# Side-chain changes in a minibinder against holo-[acyl-carrier-protein] synthase

The binder covers a largely helical surface of bacterial holo-[acyl-carrier-protein] synthase, together with an adjoining strand and loop. Aromatic and aliphatic side chains lie among several arginines, offering both nonpolar packing and charge pairing.

Target sequence: MIIGIGVDIVNVSRLKASVERFGDRFLKRVFTARELQDCLGNANQFEKLAARFAAKEAVVKAIGIGLRNGITWQDVEVRNDGMGKPEIHSYGKCKQMLHVLSVSRMHVSLSHDTDTAIAMIVLEKKTY

Starting minibinder, 64 residues: DEEEDDEEIFERYLAANDEGDDLLDAIALPLIVGLSPEQKAELKKMTPEQVRAFFIRAYYERFQ

Predicted structure:
Amino acid sequence: MIIGIGVDIVNVSRLKASVERFGDRFLKRVFTARELQDCLGNANQFEKLAARFAAKEAVVKAIGIGLRNGITWQDVEVRNDGMGKPEIHSYGKCKQMLHVLSVSRMHVSLSHDTDTAIAMIVLEKKTY
Amino acid sequence: DEEEDDEEIFERYLAANDEGDDLLDAIALPLIVGLSPEQKAELKKMTPEQVRAFFIRAYYERFQ
């Protein structure tokens, strides 16, 4: 049963401007060390970061996460599996919230074009 | 200039007299970058508490 859907669009140029303006104050507040290692230094680094940020924002929308829950943006980590397919790993308070909501699967799809990155999240709970 | 305005707004945001929130602190940065020059000028006239209230409202408008 689908219990939540989130979609988010991130402007790549604005993400890039945020990195240029604030550097590690932005990057390290949003991205895990693994995400930064996977993205920085690549030709498409800002598109990759923007897609991951869109995924994190889409998770927040799908759950309806409020402020002061102890959740951080790093609690949602985007990885690629052995086939290069994106997947979401959750940590900390976000993982606890997903467990309380009985989320059994989280599906993600990422896309980008020119100056736009998009992520879609579908939350499922197991039905009996 | 734009860079100085953005830093001033963020410093004012951080100076608010309340408990921080990791989600809000992080997204305040790209939100500041995306503001119009008129919006930045308005925020520069606000108290730290008013600036933080602006970003709290922006968070819920975006994610609720």

All structures and effects described here are predictions from models and have not been tested experimentally. Each variant is made from, and compared with, the baseline, meaning the best design so far.

## L23Y, Y59V and F63N

Binder Leu23, in helix 2, rests against target Ile71, Thr72 and Trp73. In binder helix 4, Tyr59 meets target Ile65, Gly66 and Leu67, while Phe63 covers target Glu57, Val60, Lys61 and Trp73. With all three changed, predicted affinity is much lower.

The new Tyr23 hydrogen-bonds to target Glu57, but Val59 and Asn63 hardly engage. The lost aromatic packing probably outweighs the added bond.

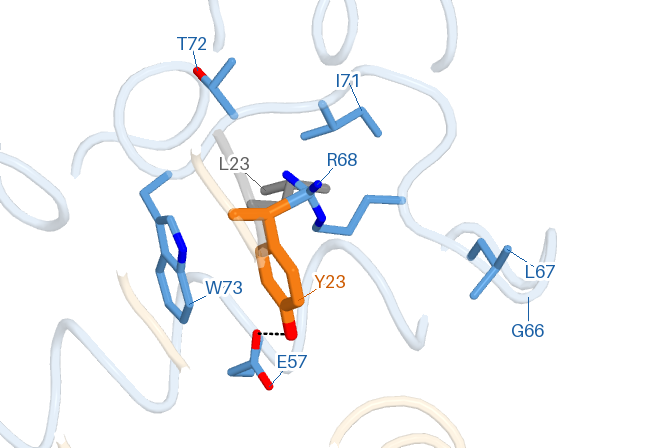
L23Y (old side chain gray, new orange) is shown with target residues in blue, including Glu57, Ile71 and Trp73. Throughout, dashed lines are the polar contacts of just the one model drawn; the description keeps to bonds found in a majority of the models.

## D22N and F63Y

Binder Asp22, beside target Thr72, loses its charge, and Phe63, against target Val60 and Trp73, gains a hydroxyl. The pair is predicted to weaken binding greatly.

Asn22 keeps its neighbor. Tyr63 hydrogen-bonds to target Glu57 but leaves Val60 and Trp73, possibly a poor trade for nonpolar contact.

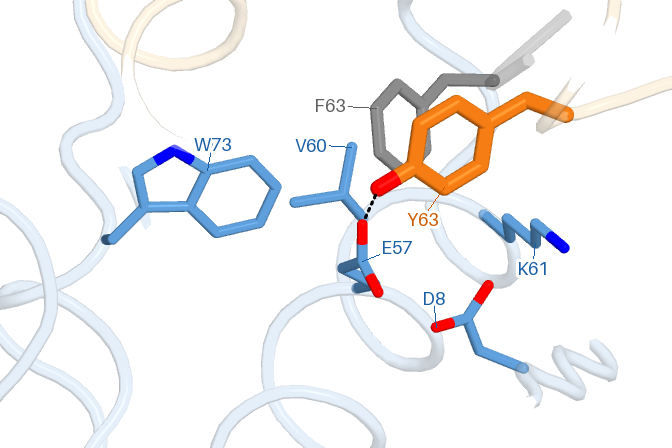
F63Y is shown with target Glu57, Val60, Lys61 and Trp73.

## D25A and F63Y

The same change at binder Phe63 accompanies the shortening of Asp25, which grazes target Arg29. Predicted affinity is far lower.

No reliable bound arrangement emerges. F63Y is common to this variant and the previous one, which casts suspicion on the hydroxyl without isolating it.

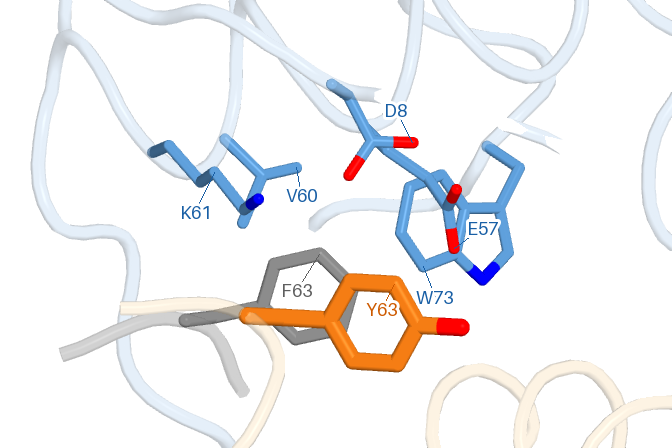
F63Y, overlaid on the baseline pose, is shown near target Glu57, Val60 and Trp73.

## E2Q, F10N and Y60L

Binder Glu2 brushes target Arg21, and Phe10 lies on target Phe22. Binder Tyr60 covers target Gly66 and Leu67, hydrogen-bonding to the latter's backbone. Replacing them is predicted to be strongly deleterious.

The binder cannot be placed with confidence. Losing the aromatic rings and the tyrosine hydroxyl is a plausible cause.

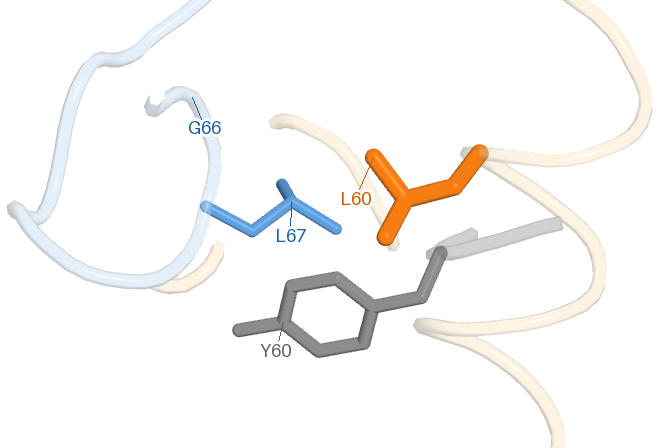
Y60L is shown beside target Gly66 and Leu67.

## E19W, L29F and R62Y

Aromatic residues replace binder Glu19, paired with target Arg68; Leu29, against target Phe22 and Phe26; and Arg62, paired with target Asp8 and Glu57. Predicted affinity is much lower.

The new contacts are uncertain, but neither tryptophan nor tyrosine can preserve a salt bridge, which may explain the loss.

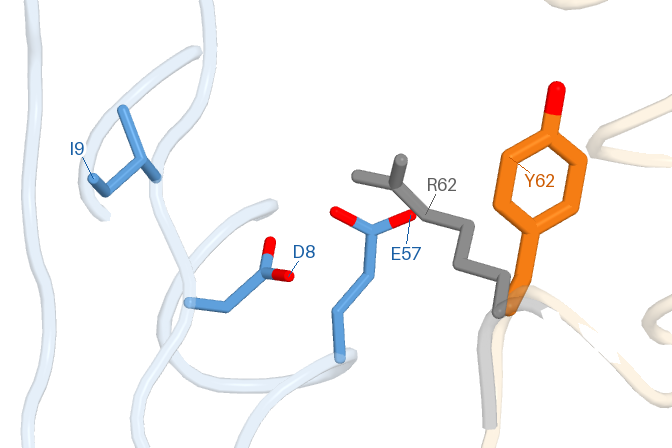
R62Y, overlaid on the baseline pose, is shown with target Asp8, Ile9 and Glu57.

## L29F and Y59A

This variant enlarges binder Leu29, next to target Phe22 and Phe26, and truncates Tyr59, which lies along target residues 65 to 67. It is predicted to weaken binding substantially.

Phe29 keeps its aromatic neighbors and adds target Arg25. Ala59 scarcely reaches target Leu67, which binder Asp21 and Leu24 also release, so a looser hold on this loop may be responsible.

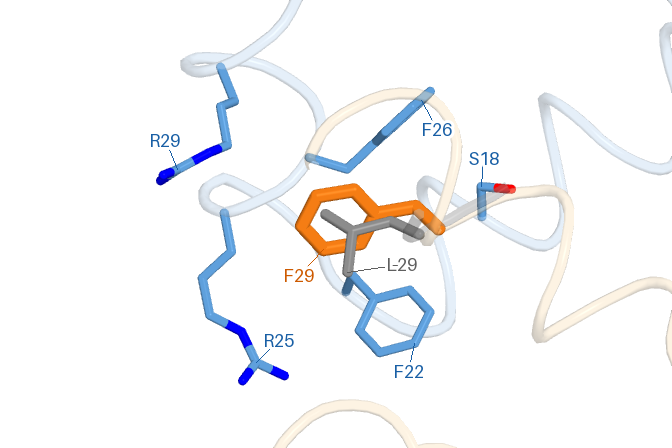
L29F is shown among target Phe22, Arg25 and Phe26.

## L23F and V33Q

Binder Leu23 adjoins target Ile71, Thr72 and Trp73, while Val33 sits against target Ala17, Ser18 and Phe22. Enlarging both is predicted to be highly deleterious.

There is no dependable pose to inspect. A rigid ring may crowd position 23, or polar glutamine may suit the valine's site poorly.

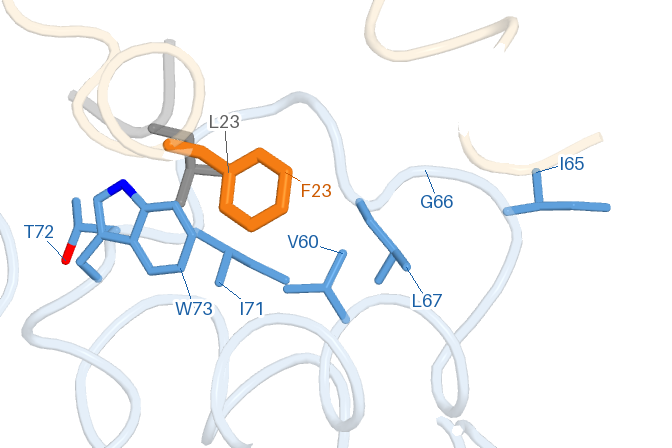
L23F is shown with target Val60, Leu67, Ile71 and Trp73.

## Y59T and Y60F

Binder Tyr59 and Tyr60 both lie over target Gly66 and Leu67 and hydrogen-bond to the nearby backbone. Once they are replaced, predicted affinity is far lower.

The placement is again uncertain. Threonine lacks the ring and phenylalanine the hydroxyl, so both packing and hydrogen bonding could suffer.

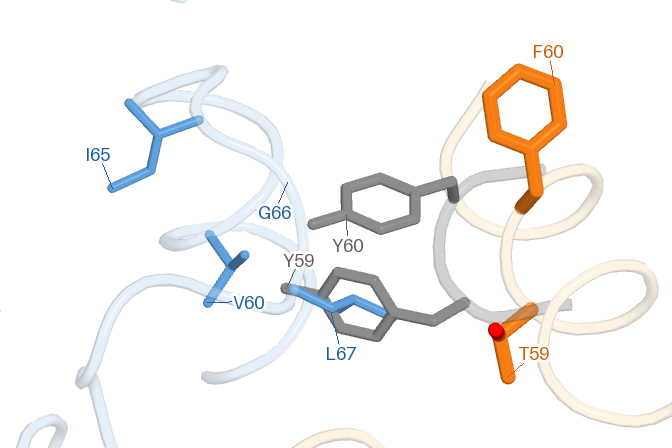
Y59T and Y60F are shown beside target Ile65, Gly66 and Leu67.

## A26G, P30F and I56V

Binder Ala26 contacts target Arg29 and Trp73, Pro30 contacts target Phe26 and Phe53, and Ile56 contacts target Leu67. The combined changes are predicted to strengthen binding, and all three enter the baseline.

Phe30 keeps the proline's partners, extends to target Val10, Arg14 and Leu15, and hydrogen-bonds through its backbone to target Ser18. Gly26 only skims the surface, and Val56 stays on target Leu67. Better filling of a largely nonpolar pocket by Phe30 is a likely contributor, although no change is tested alone.

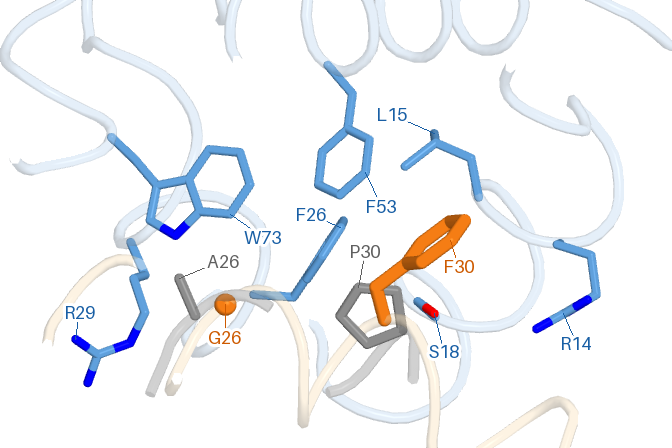
P30F and A26G are shown with target Arg14, Leu15, Phe26, Phe53 and Trp73.

## L24I and I32L

Binder Leu24, on target Leu67, and Ile32, now on target Phe22, each become their isomer. Predicted affinity is lower.

Leu32 retains its partner, but Ile24 makes no stable contact and binder Asp21 also leaves target Leu67. Side-chain branching may matter here as well as hydrophobicity.

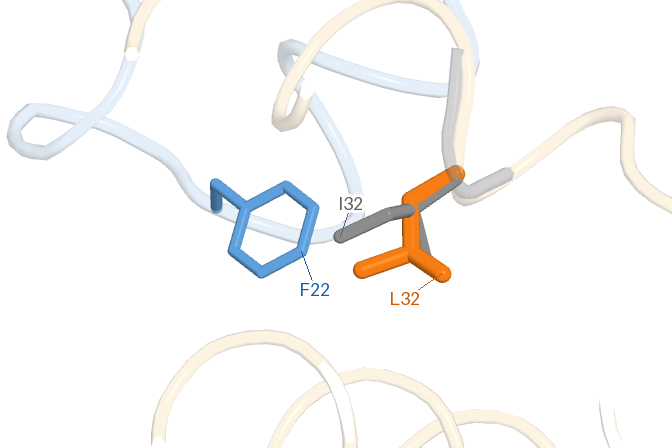
I32L is shown next to target Phe22.

## G26W, Y60S and R62W

Binder Gly26 lightly touches target Phe26, Arg29, Val30 and Trp73. Tyr60 holds target Gly66 and Leu67, and Arg62 pairs with target Asp8 and Glu57. Changing all three is predicted to be strongly deleterious.

Trp26 lies against target Val30, Phe53, Glu57 and Trp73, but Ser60 disengages and Trp62 forms no salt bridge. The added bulk apparently cannot offset these losses and may itself be unfavorable.

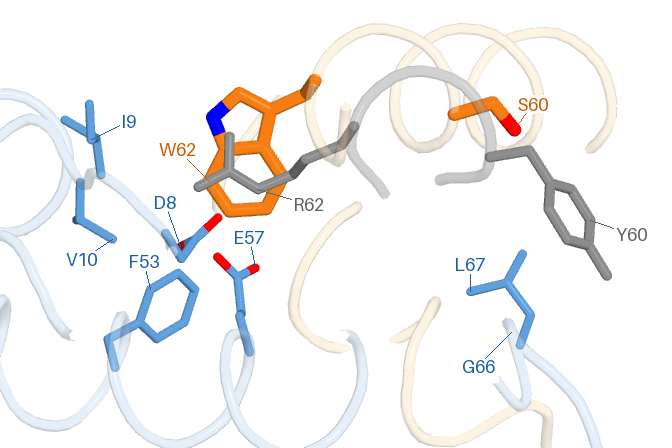
R62W and Y60S are shown with target Asp8, Glu57, Gly66 and Leu67.

## D21M and G26M

Methionine replaces both the lightly engaged binder Gly26 and Asp21, which touches target Leu67 and hydrogen-bonds to the Arg68 backbone. This is predicted to weaken binding greatly.

Met21 loses the hydrogen bond. Met26 meets target Phe26, Val30, Phe53 and Trp73, yet salt bridges to target Arg25 and Arg29 disappear, suggesting that the binder shifts to accommodate it.

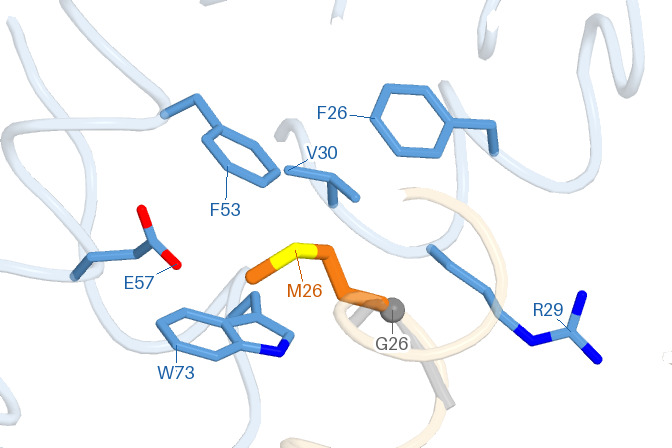
G26M is shown among target Phe26, Val30, Phe53 and Trp73.

## G26V and Y59F

Binder Gly26, just touching target Phe26 and Trp73, gains a branched side chain, while Tyr59, on target Leu67, loses its hydroxyl. The variant has lower predicted affinity.

Phe59 keeps its partner, and Val26 meets the same residues as methionine did. Binder Phe10 and Glu11 lose target Phe22 and Arg25, respectively, again consistent with displacement.

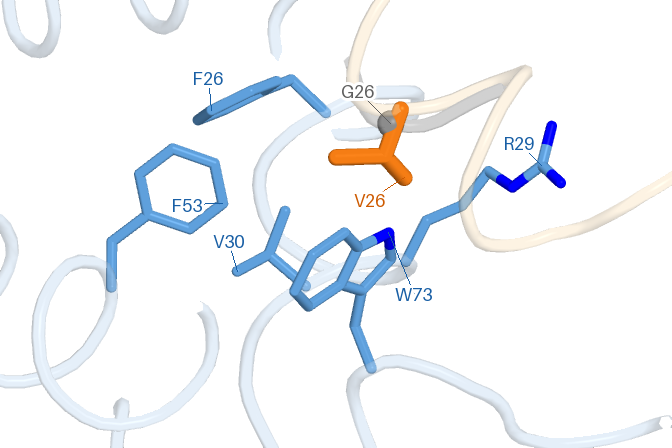
G26V is shown with target Phe26, Val30, Phe53 and Trp73.

## N17R and L29M

Binder Asn17 has no lasting target contact. Leu29 lies against target Phe22 and Phe26, with a backbone hydrogen bond to Ser18. The changes are predicted to be beneficial, and both are carried forward.

Met29 preserves those contacts and reaches target Arg25 and Arg29, perhaps because its flexible chain can follow their aliphatic stems. The backbone of binder Leu31 also gains a hydrogen bond to target Arg14. Arg17 approaches the like-charged target Arg29, which does not explain a gain.

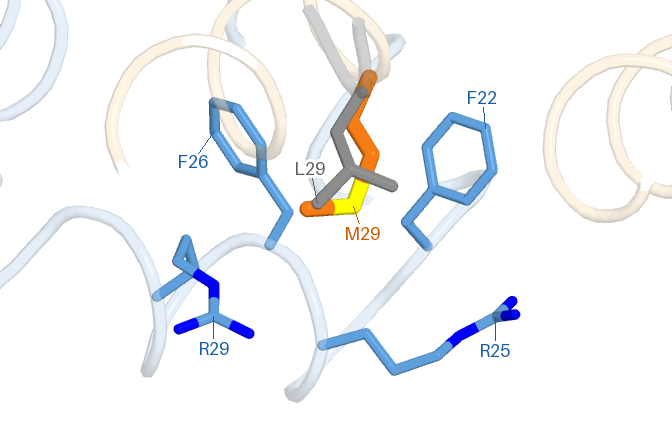
L29M is shown with target Phe22, Arg25, Phe26 and Arg29.

## G26A, I32V and Q39E

Binder Gly26 skims the patch around target Phe26, Ile32 touches target Phe22, and Gln39 has no steady partner. With these changes, predicted affinity is lower.

Ala26 rests on target Phe26, Val32 keeps its contact, and Glu39 remains free. Binder Asp22 loses its salt bridge to target Arg29 and a backbone hydrogen bond to Trp73, so even a methyl at position 26 may hinder close approach.

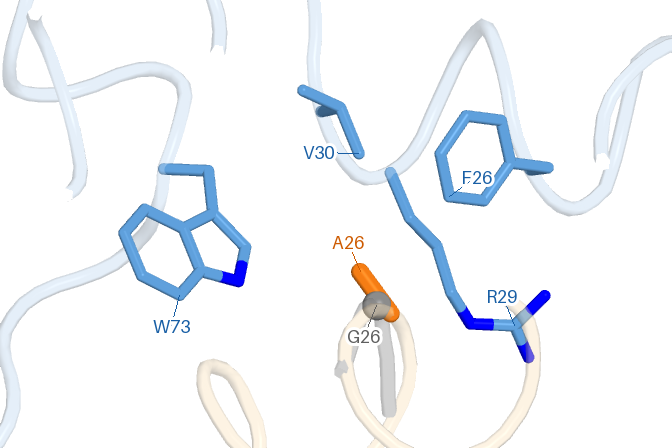
G26A is shown beside target Phe26, Arg29, Val30 and Trp73.

## E3A and L23M

Binder Glu3 lies on target Arg21, and Leu23 now contacts target Val60, Ile71, Thr72 and Trp73. The pair of changes is predicted to be neutral, leaving the baseline in place.

Ala3 still touches its arginine. Met23 gives up target Val60 and Ile71 but keeps Thr72 and Trp73, including the backbone hydrogen bond, which may be sufficient.

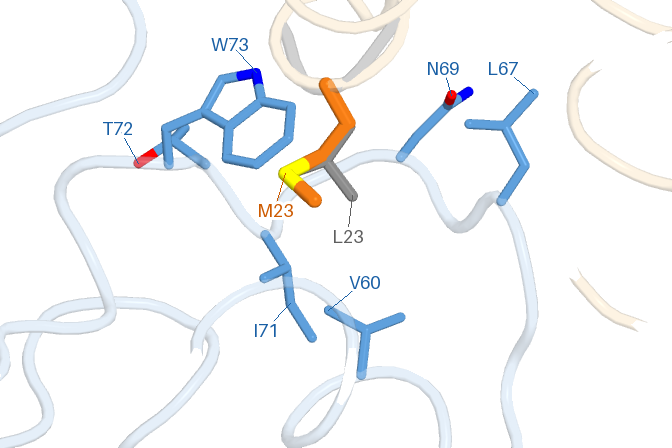
L23M is shown with target Val60, Ile71, Thr72 and Trp73.

## E2D, E8D and V56I

Binder Glu2 grazes target Arg21, Glu8 has no persistent contact, and Val56 rests on target Leu67. Predicted affinity is essentially unchanged, and the changes are not kept.

Asp2 makes a backbone hydrogen bond to target Arg21, while Ile56 only brushes target Leu67. Tolerance of the restored isoleucine suggests that I56V contributes little to the earlier gain.

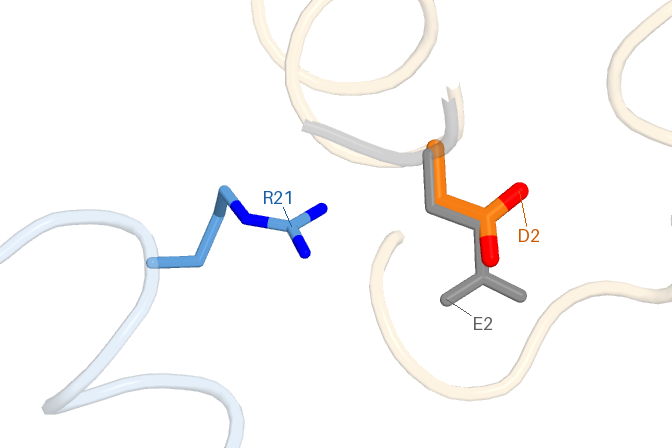
E2D is shown next to target Arg21.

## L23M, V33P and G34Q

Binder Leu23 sits among target Val60, Ile71, Thr72 and Trp73. Val33 contacts target Ala17, Ser18 and Arg21, and Gly34 just reaches target Arg14. This variant is predicted to be neutral and is not adopted.

Met23 behaves as before, and Pro33 exchanges target Ser18 for Phe22. Gln34 lies against target Arg14, but that arginine loses its hydrogen bonds to the backbone of binder Phe30 and Leu31. Gains and losses may cancel.

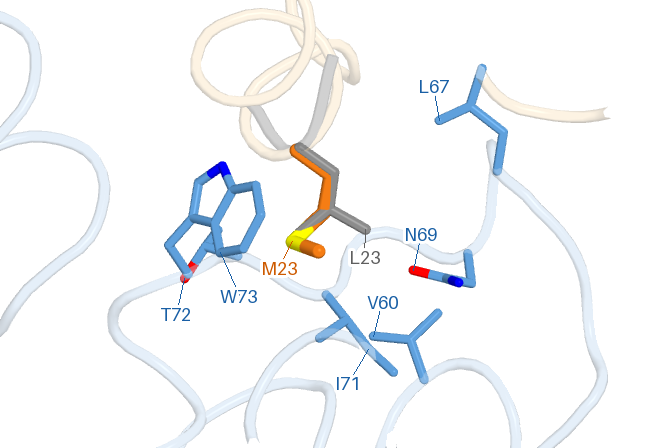
L23M in this variant is shown near target Val60, Ile71, Thr72 and Trp73.

## The resulting design

The best design overall carries N17R, A26G, L29M, P30F and I56V, and its predicted affinity is much higher than that of the starting design.

Final sequence: DEEEDDEEIFERYLAARDEGDDLLDGIAMFLIVGLSPEQKAELKKMTPEQVRAFFVRAYYERFQ

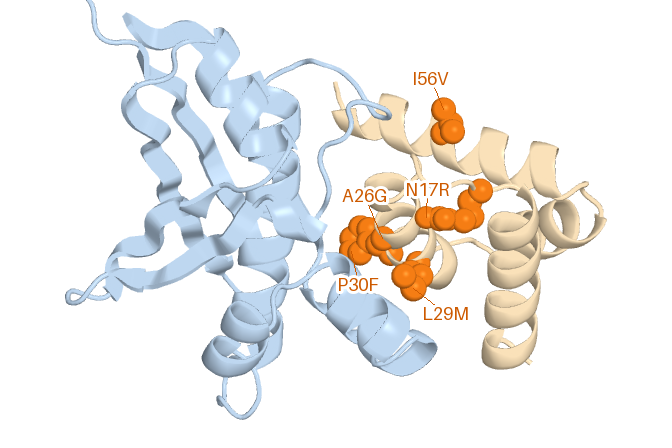
The final complex is shown with the target pale blue, the binder pale orange and side chains that differ from the start as orange spheres.

## What the predictions favor

Because every variant combines changes, preferences at single positions are inferences. In binder helix 2, the predictions favor a large nonpolar residue, Phe30, against target Val10, Leu15 and Phe53, and a flexible one, Met29, across target Phe22 and Phe26. They favor glycine at binder position 26 and leucine or methionine at 23, with Leu24 retained beside target Leu67.

In binder helix 4, they favor tyrosines at 59 and 60 over target Leu67, arginine at 62 opposite target Asp8 and Glu57, and phenylalanine at 63 on target Val60 and Lys61. Acidic binder residues at 6, 7, 18, 21, 22 and 25 complement the target's arginines.

The predictions argue against aromatic residues at binder position 23, larger side chains at 26, small ones at 59 or 60, and more polar ones at 63. Extra local packing tends not to help when it comes with the loss of established salt bridges or contact with the target loop.